Antibody substitutions at a helical surface of an Aphanomyces Roadblock/LAMTOR2 protein

The site on this Roadblock/LAMTOR2 domain-containing protein from Aphanomyces sets a nonpolar patch of phenylalanines and alanines among charged side chains. A binder, here an antibody Fv, has to cover the patch while leaving those charges paired or open to water. All structures and binding effects described are computed predictions that only experiment could confirm.

Target: MIEADDMAWAMLVKDLKADQGHGPLCAGIVIYDPRGNVVYEEGWFREETSFEAKAAMFAVLADVVLARTHRIDLDGHVFHVVENVYGNLCAVGRRRKMGLISQRFPSGILVAVFRYPYSLQTAVPVVAKLGRRLRS

Starting Fv: VH: QVQLVQSGAEVKKPGSSVKVSCKASGYTFTDRSISWVRQAPGQGLEYLGYIVIDVDFANYNDKFKGRVTITADKSTSTAYMELSSLRSEDTAVYYCARIESEKGGASLDVWGQGTMVTVSS VL: DVVMTQSPLSLPVTLGQPASISCRSSQSLVDSSGNNFLYWFQQRPGQSPRRLIYKASNRDSGVPDRFSGSGSGTDFTLKISRVEAEDVGVYYCMQGRRIPFTFGQGTKLEIK

Structure prediction before any mutation:
């Protein structure tokens, strides 16, 4: 049932919300299955993005030529890709007020956003750790 | 002035396929997604899937996985839904509907007139 | 999937009298800003569905003011203050918060 799946995901993503000195690390989380269905979402993604924007983002993140992707647009919130290592992507928004990190795993894609004053240097190690766990 | 005009009724045999068209007018075709919904005679509404036209990405209801293909032709402003391996249970009116996307959710703001697909021996 | 449950499924009403249709969702449809992603559609005999109410309580353009929507979270109501002959048809609620979109079973409104 969908409630049981939500509880399982909520447990797995708990560390993404840990306070790293400026309140919860991640402001939003979305998890896709391999077909682009959202199987979990919370925070900024749940409240501030449309389903159509999330579907378009999945199409970009799942593209086999992901290395050529230079930006992600979520309802006018534009993130510019700063690093893409084998489909594990990080990006920053205008004036670095937000950042976005994606992690591919066999059964889906994990995406998290964080806000200033957090930075990629703080957020990437935490999100990537979960990404590696989902891949193992 | 927004309008979705669908192709005409079809009679099909079990095991065959049907492809229904949905021609959009009155707006920029690539600015909005198109969904497909069906209604068996005397029954309720059942969602099939959608296509994000700008990025050519289709998403399908799991109940129809493997049998439904949704596509679009930007040059003719026309969306298509193809249902394969037809069964008598697939007899229904098939609607296209335009998605109105919002922060946190979406709706279906404009509907086509419907296309009756009858599957019979 | 989010399950949408409508009540009643059949609603005979005398002309000029009020009608009320309930819709319950298996998951909350409200966001942190108070928006409810619940929609009401009317399907007159032989026609395609037409949206009446968006985001639980807002009438679409051209919808008579005798139609009103209310509710939040998981419980929603469509009301017709004074039923007219043209209101005959089937009414559906739909949730638009999670893919796949899901509809209630429909409520058939008929004149006694």
């Amino acid at each position: 049932m969908i409630e049981a799946d939500d509880m399982a995901w909520a447990m797995l993503v708990k560390d993404l919300k840990a306070d790293q000195g400026h309140g919860p690390l991640c402001a939003g989380i979305v998890i896709y299955d391999p077909r682009g269905n959202v199987v979990y979402e919370e925070g900024w993604f749940r409240e501030e993005t449309s389903f159509e924007a999330k579907a378009a983002m999945f199409a970009v993140l799942a593209d086999v030529v992901l290395a050529r992707t230079h930006r992600i647009d979520l309802d006018g919130h534009v993130f510019h890709v700063v690093e893409n290592v084998y489909g594990n992507l990080c990006a920053v928004g205008r004036r670095r007020k937000m950042g976005l990190i994606s992690q591919r795993f066999p059964s889906g894609i994990l995406v998290a956003v964080f806000r200033y004053p957090y930075s990629l240097q703080t957020a990437v190690p935490v999100v990537a750790k979960l990404g590696r766990r989902l891949r193992s | 002035q927004v309008q979705l005009v669908q192709s005409g009724a079809e009679v099909k045999k079990p095991g065959s396929s049907v492809k229904v068209s949905c021609k959009a007018s009155g707006y920029t075709f690539t600015d909005r997604s198109i969904s497909w919904v069906r209604q068996a005679p005397g029954q309720g509404l059942e969602y099939l899937g959608y296509i994000v036209i700008d990025v050519d990405f289709a998403n399908y209801n799991d109940k129809f996985k493997g049998r439904v293909t949704i596509t679009a032709d930007k040059s003719t402003s026309t969306a298509y839904m193809e249902l394969s391996s037809l069964r008598s249970e697939d007899t229904a009116v098939y609607y296209c509907a335009r998605i109105e996307s919002e922060k946190g959710g979406a709706s279906l703001d404009v509907w086509g007139q419907g296309t009756m697909v009858t599957v019979s021996s | 999937d989010v399950v949408m449950t409508q009540s009643p499924l059949s609603l005979p009403v005398t002309l000029g009298q009020p009608a009320s249709i309930s819709c319950r969702s298996s998951q909350s449809l409200v966001d942190s800003s108070g928006n409810n992603f619940l929609y009401w559609f009317q399907q007159r005999p032989g026609q395609s569905p037409r949206r009446l109410i968006y985001k639980a309580s807002n009438r679409d353009s051209g919808v008579p003011d005798r139609f009103s929507g209310s509710g939040s979270g998981t419980d929603f109501t469509l009301k017709i203050s004074r039923v007219e002959a043209e209101d005959v048809g089937v009414y559906y609620c739909m949730q638009g918060r999670r893919i796949p979109f899901t509809f209630g079973q429909g409520t058939k409104l008929e004149i006694k």

Numbering is sequential along each chain, and antibody residues are marked heavy or light. Initially, heavy Tyr50, Ile99 and Ala106 and light Ile99 and Phe101 surround target Phe51. Each round modifies the best design so far, the parent, and is compared with it.

Round 1 combines heavy Lys103Gly with light Arg98Tyr and Phe101Ile, and ranks far worse. In the parent, heavy Lys103 rests against target Glu48, light Arg98 lies near the like-charged target Arg46, and light Phe101 meets target Phe51. The variant cannot be placed reliably, so lost packing is only a possible cause.

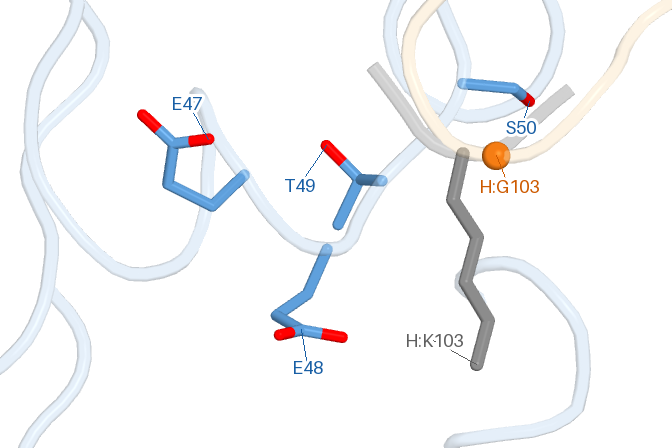
Heavy Lys103Gly on the parent's pose, with the old side chain gray, the new residue orange and target Glu47 to Ser50 blue. Here and below, any dashes link polar atoms that lie close in one sampled model; the text counts only contacts that most of the models share.

With heavy Gly104Leu and light Phe101Thr, round 2 comes out far behind in the prediction. Heavy Gly104, in CDR-H3, makes a main-chain hydrogen bond with target Thr49. No dependable complex emerges, but leucine may crowd this approach, and threonine may cover target Phe51 less well than a ring.

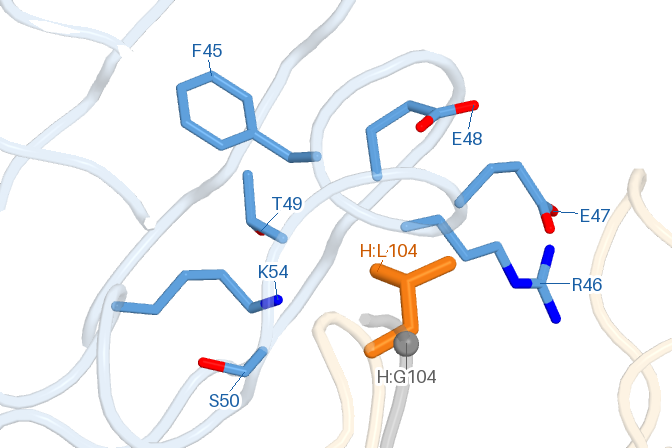
Heavy Gly104Leu on the parent's pose, near target Phe45 to Ser50 and Lys54.

Heavy Ile99Trp and light Ser32Val, in round 3, rank far worse. The variant's position is uncertain. Tryptophan may be too large beside target Phe51, while valine puts a nonpolar group where light Ser32 hydrogen-bonds through its backbone to target Glu47.

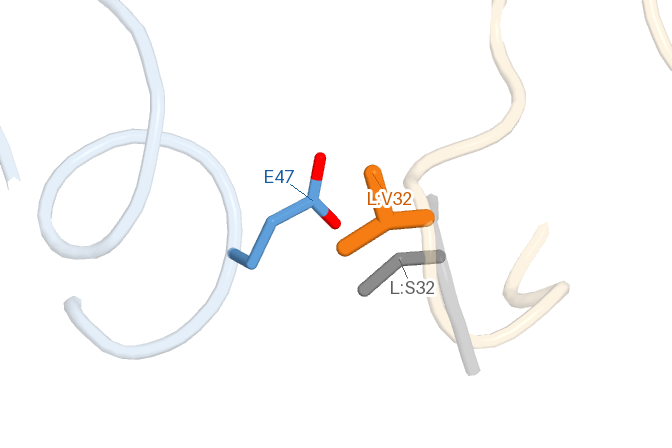
Light Ser32Val on the parent's pose, beside target Glu47.

Round 4 pairs heavy Tyr50Phe with heavy Ser101Val and falls far behind. The original residues touch target Phe51 and Ala55, and target Glu52, respectively. Both substitutions remove a hydroxyl, suggesting a role for polar groups here, though there is no trustworthy pose to show it.

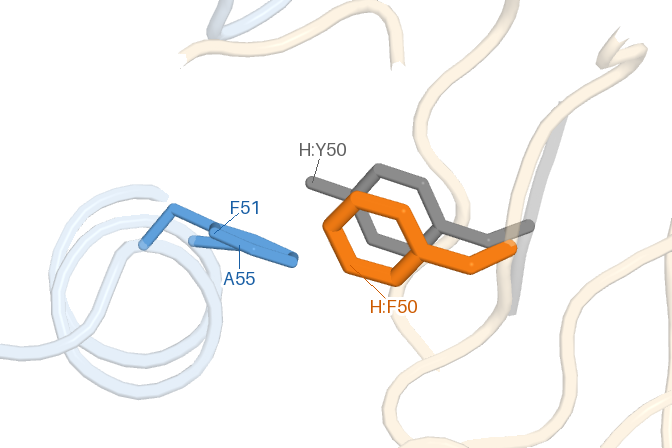
Heavy Tyr50Phe with target Phe51 and Ala55.

Round 5 introduces heavy Gly104Ser with light Val30Trp and Ile99Thr, and ranks better. Heavy Ser104 trades the main-chain bond to target Thr49 for a hydrogen bond to target Glu41. Light Thr99, in CDR-L3, stays against target Phe51 and adds a hydrogen bond to target Asn37, as suits a residue bearing both methyl and hydroxyl groups. Light Trp30 makes no persistent contact, while light Arg98 gains a salt bridge to target Asp6. The new polar pairings plausibly help, but no substitution is tested alone. All three carry forward.

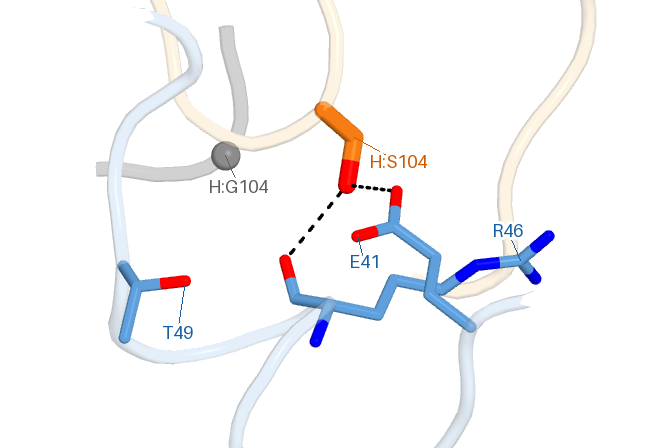
Heavy Gly104Ser with target Glu41, Arg46 and Thr49.

In round 6, heavy Phe57Leu and Lys103Arg rank far worse than this new parent. Heavy Phe57, in CDR-H2, spans Ala55, Phe58 and Ala59 on a target helix. Leucine may cover less of it, or arginine may fit poorly against target Glu48; the binding geometry is unresolved.

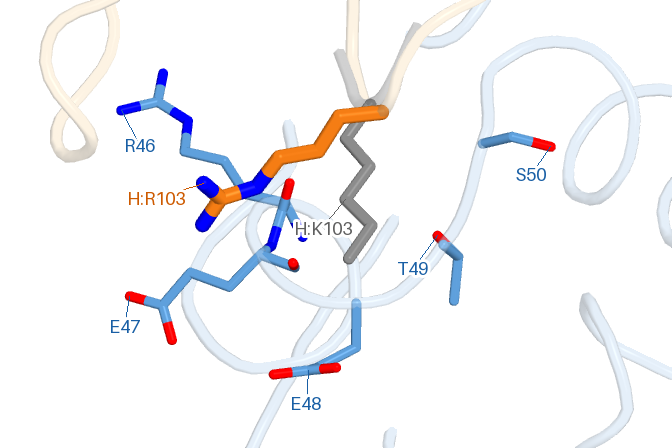
Heavy Lys103Arg on the parent's pose, alongside target Arg46 to Ser50.

Heavy Ser101Tyr with light Asp31Tyr and Ser32Phe leaves round 7 far behind. In the parent, heavy Ser101 hydrogen-bonds to the backbone of target Phe51 and Glu52, and the two light residues only graze target Arg46. Rings may not fit where these small polar residues sit, although no reliable placement confirms this.

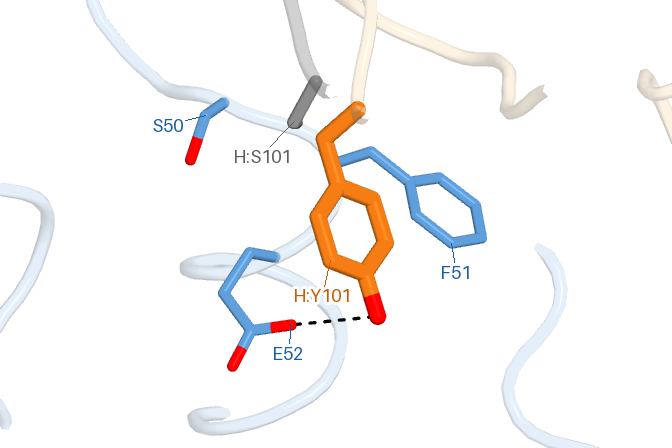
Heavy Ser101Tyr with target Ser50, Phe51 and Glu52.

Round 8, heavy Ser33Leu and Ile99Leu, comes out ahead in the prediction. Heavy position 33, in CDR-H1, gives up hydrogen bonding to target Glu52 but now lies against both it and target Phe51. Heavy Leu99 presses on that ring, which the parent's isoleucine only brushes. Heavy Val52 gains contact with target Ala55 and Ala56 as heavy Phe57 leaves Ala55. Better nonpolar coverage appears to outweigh the lost hydrogen bonds, and both leucines are kept.

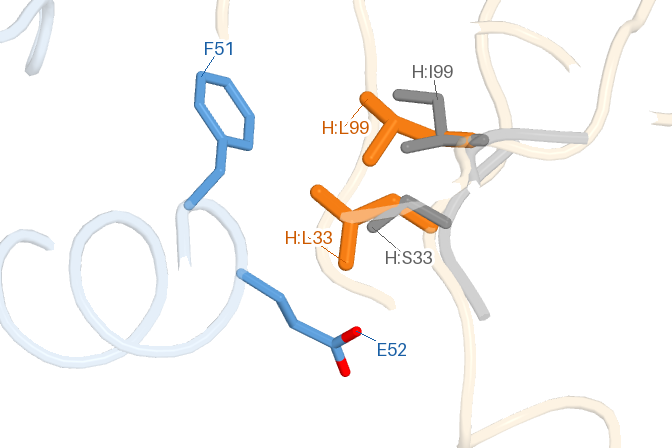
Heavy Ser33Leu and Ile99Leu with target Phe51 and Glu52.

Heavy Leu33Asp and Ala106Val rank far worse in round 9. No convincing complex is predicted. Aspartate would put a negative charge beside target Glu52, and valine may overfill the space that alanine occupies against target Phe51.

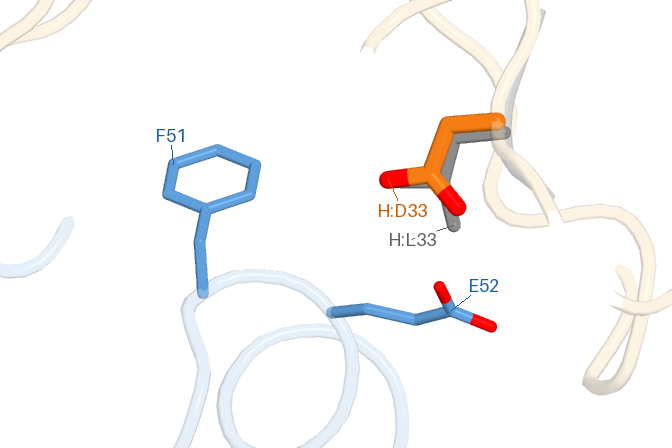
Heavy Leu33Asp on the parent's pose, beside target Phe51 and Glu52.

Round 10 brings heavy Val55Gln and light Asn36Ser, and the design ranks better. Glutamine lies against target Ala56 and Ala59 as valine does, and light position 36 has no lasting contact before or after. Hydrogen bonding to target Arg46 passes from light Ser32 to the backbone of light Trp30. These contacts do not clearly explain the gain. Both substitutions enter the parent.

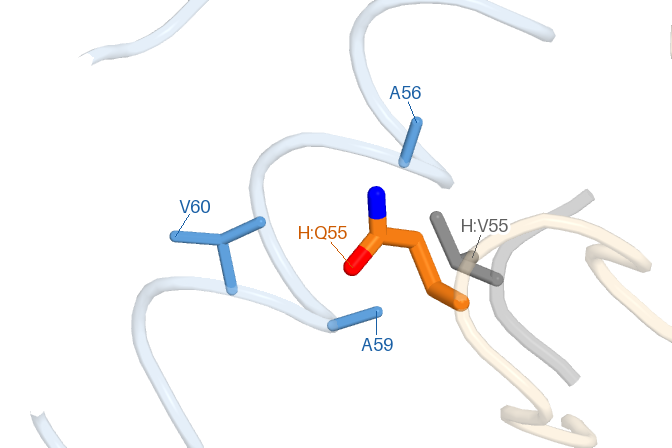
Heavy Val55Gln with target Ala56, Ala59 and Val60.

In round 11, heavy Phe57Trp and Ala106Phe with light Arg98Leu come out far behind. The larger rings may crowd target Phe58 and Ala59, and target Phe51, respectively, and leucine cannot keep the salt bridge to target Asp6. The variant has no settled pose in which to check these possibilities.

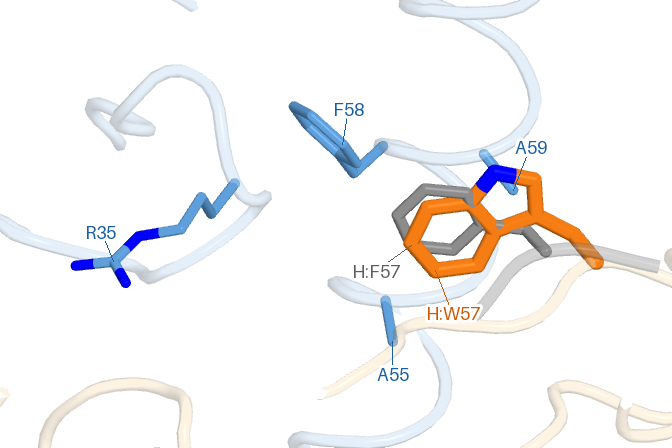
Heavy Phe57Trp with target Arg35, Ala55, Phe58 and Ala59.

Round 12 tests heavy Arg32Ser and light Ser28Asn, which rank far worse. Heavy position 32 skims target Glu52 either way, and light position 28 loses only a glancing contact with target Glu3. Elsewhere, heavy Lys103 gains contacts with target Glu47 and Lys54, but heavy Gln55 leaves target Ala59, and heavy Asn59 and Ser104 lose hydrogen bonds to target Asn37 and the Arg46 backbone, respectively. The effect may therefore be indirect, through shifted loops.

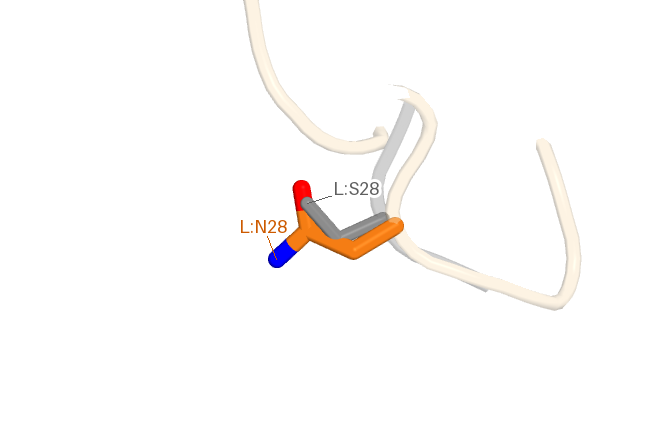
Light Ser28Asn, with the parent overlaid on the variant's pose and no target residue near enough to draw.

Heavy Leu33Tyr and light Ser32Asp put round 13 far behind in the prediction. Tyrosine touches target Glu52 and hydrogen-bonds to its backbone, but loses the leucine's contact with target Phe51. The aspartate sits near the likewise negative target Glu47. Lost packing, repulsion or both could be responsible.

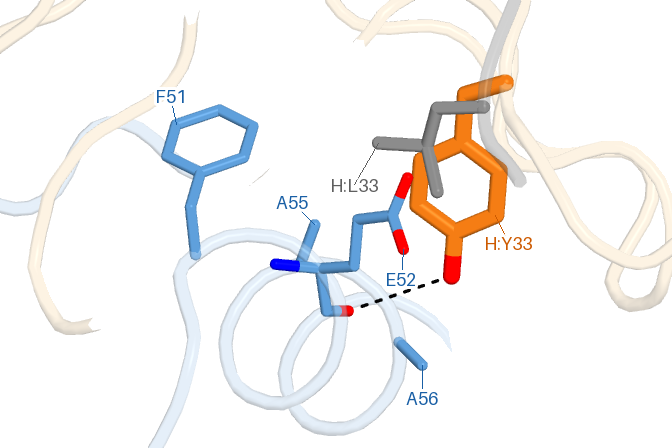
Heavy Leu33Tyr with target Phe51, Glu52, Ala55 and Ala56.

Round 14, heavy Tyr50Pro with light Arg98Gly, ranks far worse. Proline removes the ring facing target Phe51 and Ala55 and may distort the backbone, while glycine removes the charge paired with target Asp6. The resulting arrangement is too uncertain to interpret.

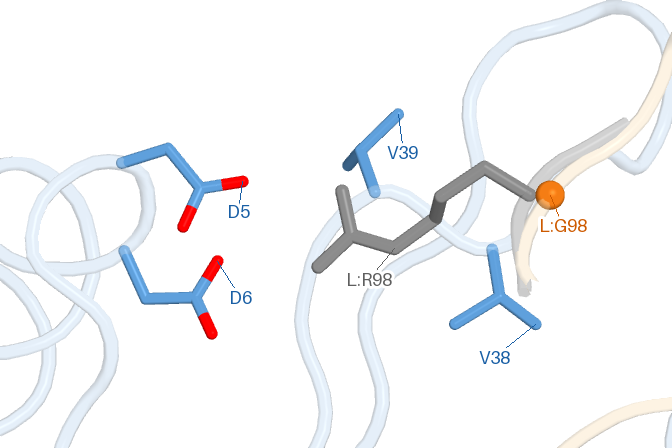
Light Arg98Gly on the parent's pose, near target Asp5, Asp6, Val38 and Val39.

The best design is that of round 10, which ranks far better than the start and has a confidently predicted interface. It carries heavy Ser33Leu, Val55Gln, Ile99Leu and Gly104Ser, and light Val30Trp, Asn36Ser and Ile99Thr.

Final Fv: VH: QVQLVQSGAEVKKPGSSVKVSCKASGYTFTDRLISWVRQAPGQGLEYLGYIVIDQDFANYNDKFKGRVTITADKSTSTAYMELSSLRSEDTAVYYCARLESEKSGASLDVWGQGTMVTVSS VL: DVVMTQSPLSLPVTLGQPASISCRSSQSLWDSSGNSFLYWFQQRPGQSPRRLIYKASNRDSGVPDRFSGSGSGTDFTLKISRVEAEDVGVYYCMQGRRTPFTFGQGTKLEIK

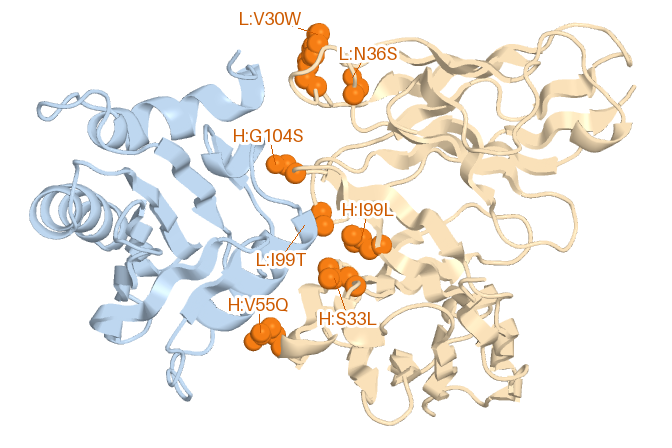
The final complex, with the target pale blue, the binder pale orange and side chains that differ from the start as orange spheres.

The predictions favor a binder that encloses target Phe51 with leucines at heavy 33 and 99, aromatic rings at heavy Tyr50 and light Phe101, and small residues at heavy Ala106 and light Thr99. Heavy Val52, Gln55 and Phe57 cover the adjoining helix. Around this core, they favor compact hydrogen-bonding residues: heavy Ser101 for the backbone of target Glu52, heavy Ser104 for target Glu41 and Lys54, and heavy Asn59 and light Thr99 for target Asn37. Opposite charges pair light Arg98 with target Asp6 and heavy Asp62 with target Arg35. Because substitutions come in groups, the cautions are inferences: avoid enlarging the small CDR-H3 residues into bulky ones, replacing the contacting aromatics, or placing acids beside target Glu47 and Glu52.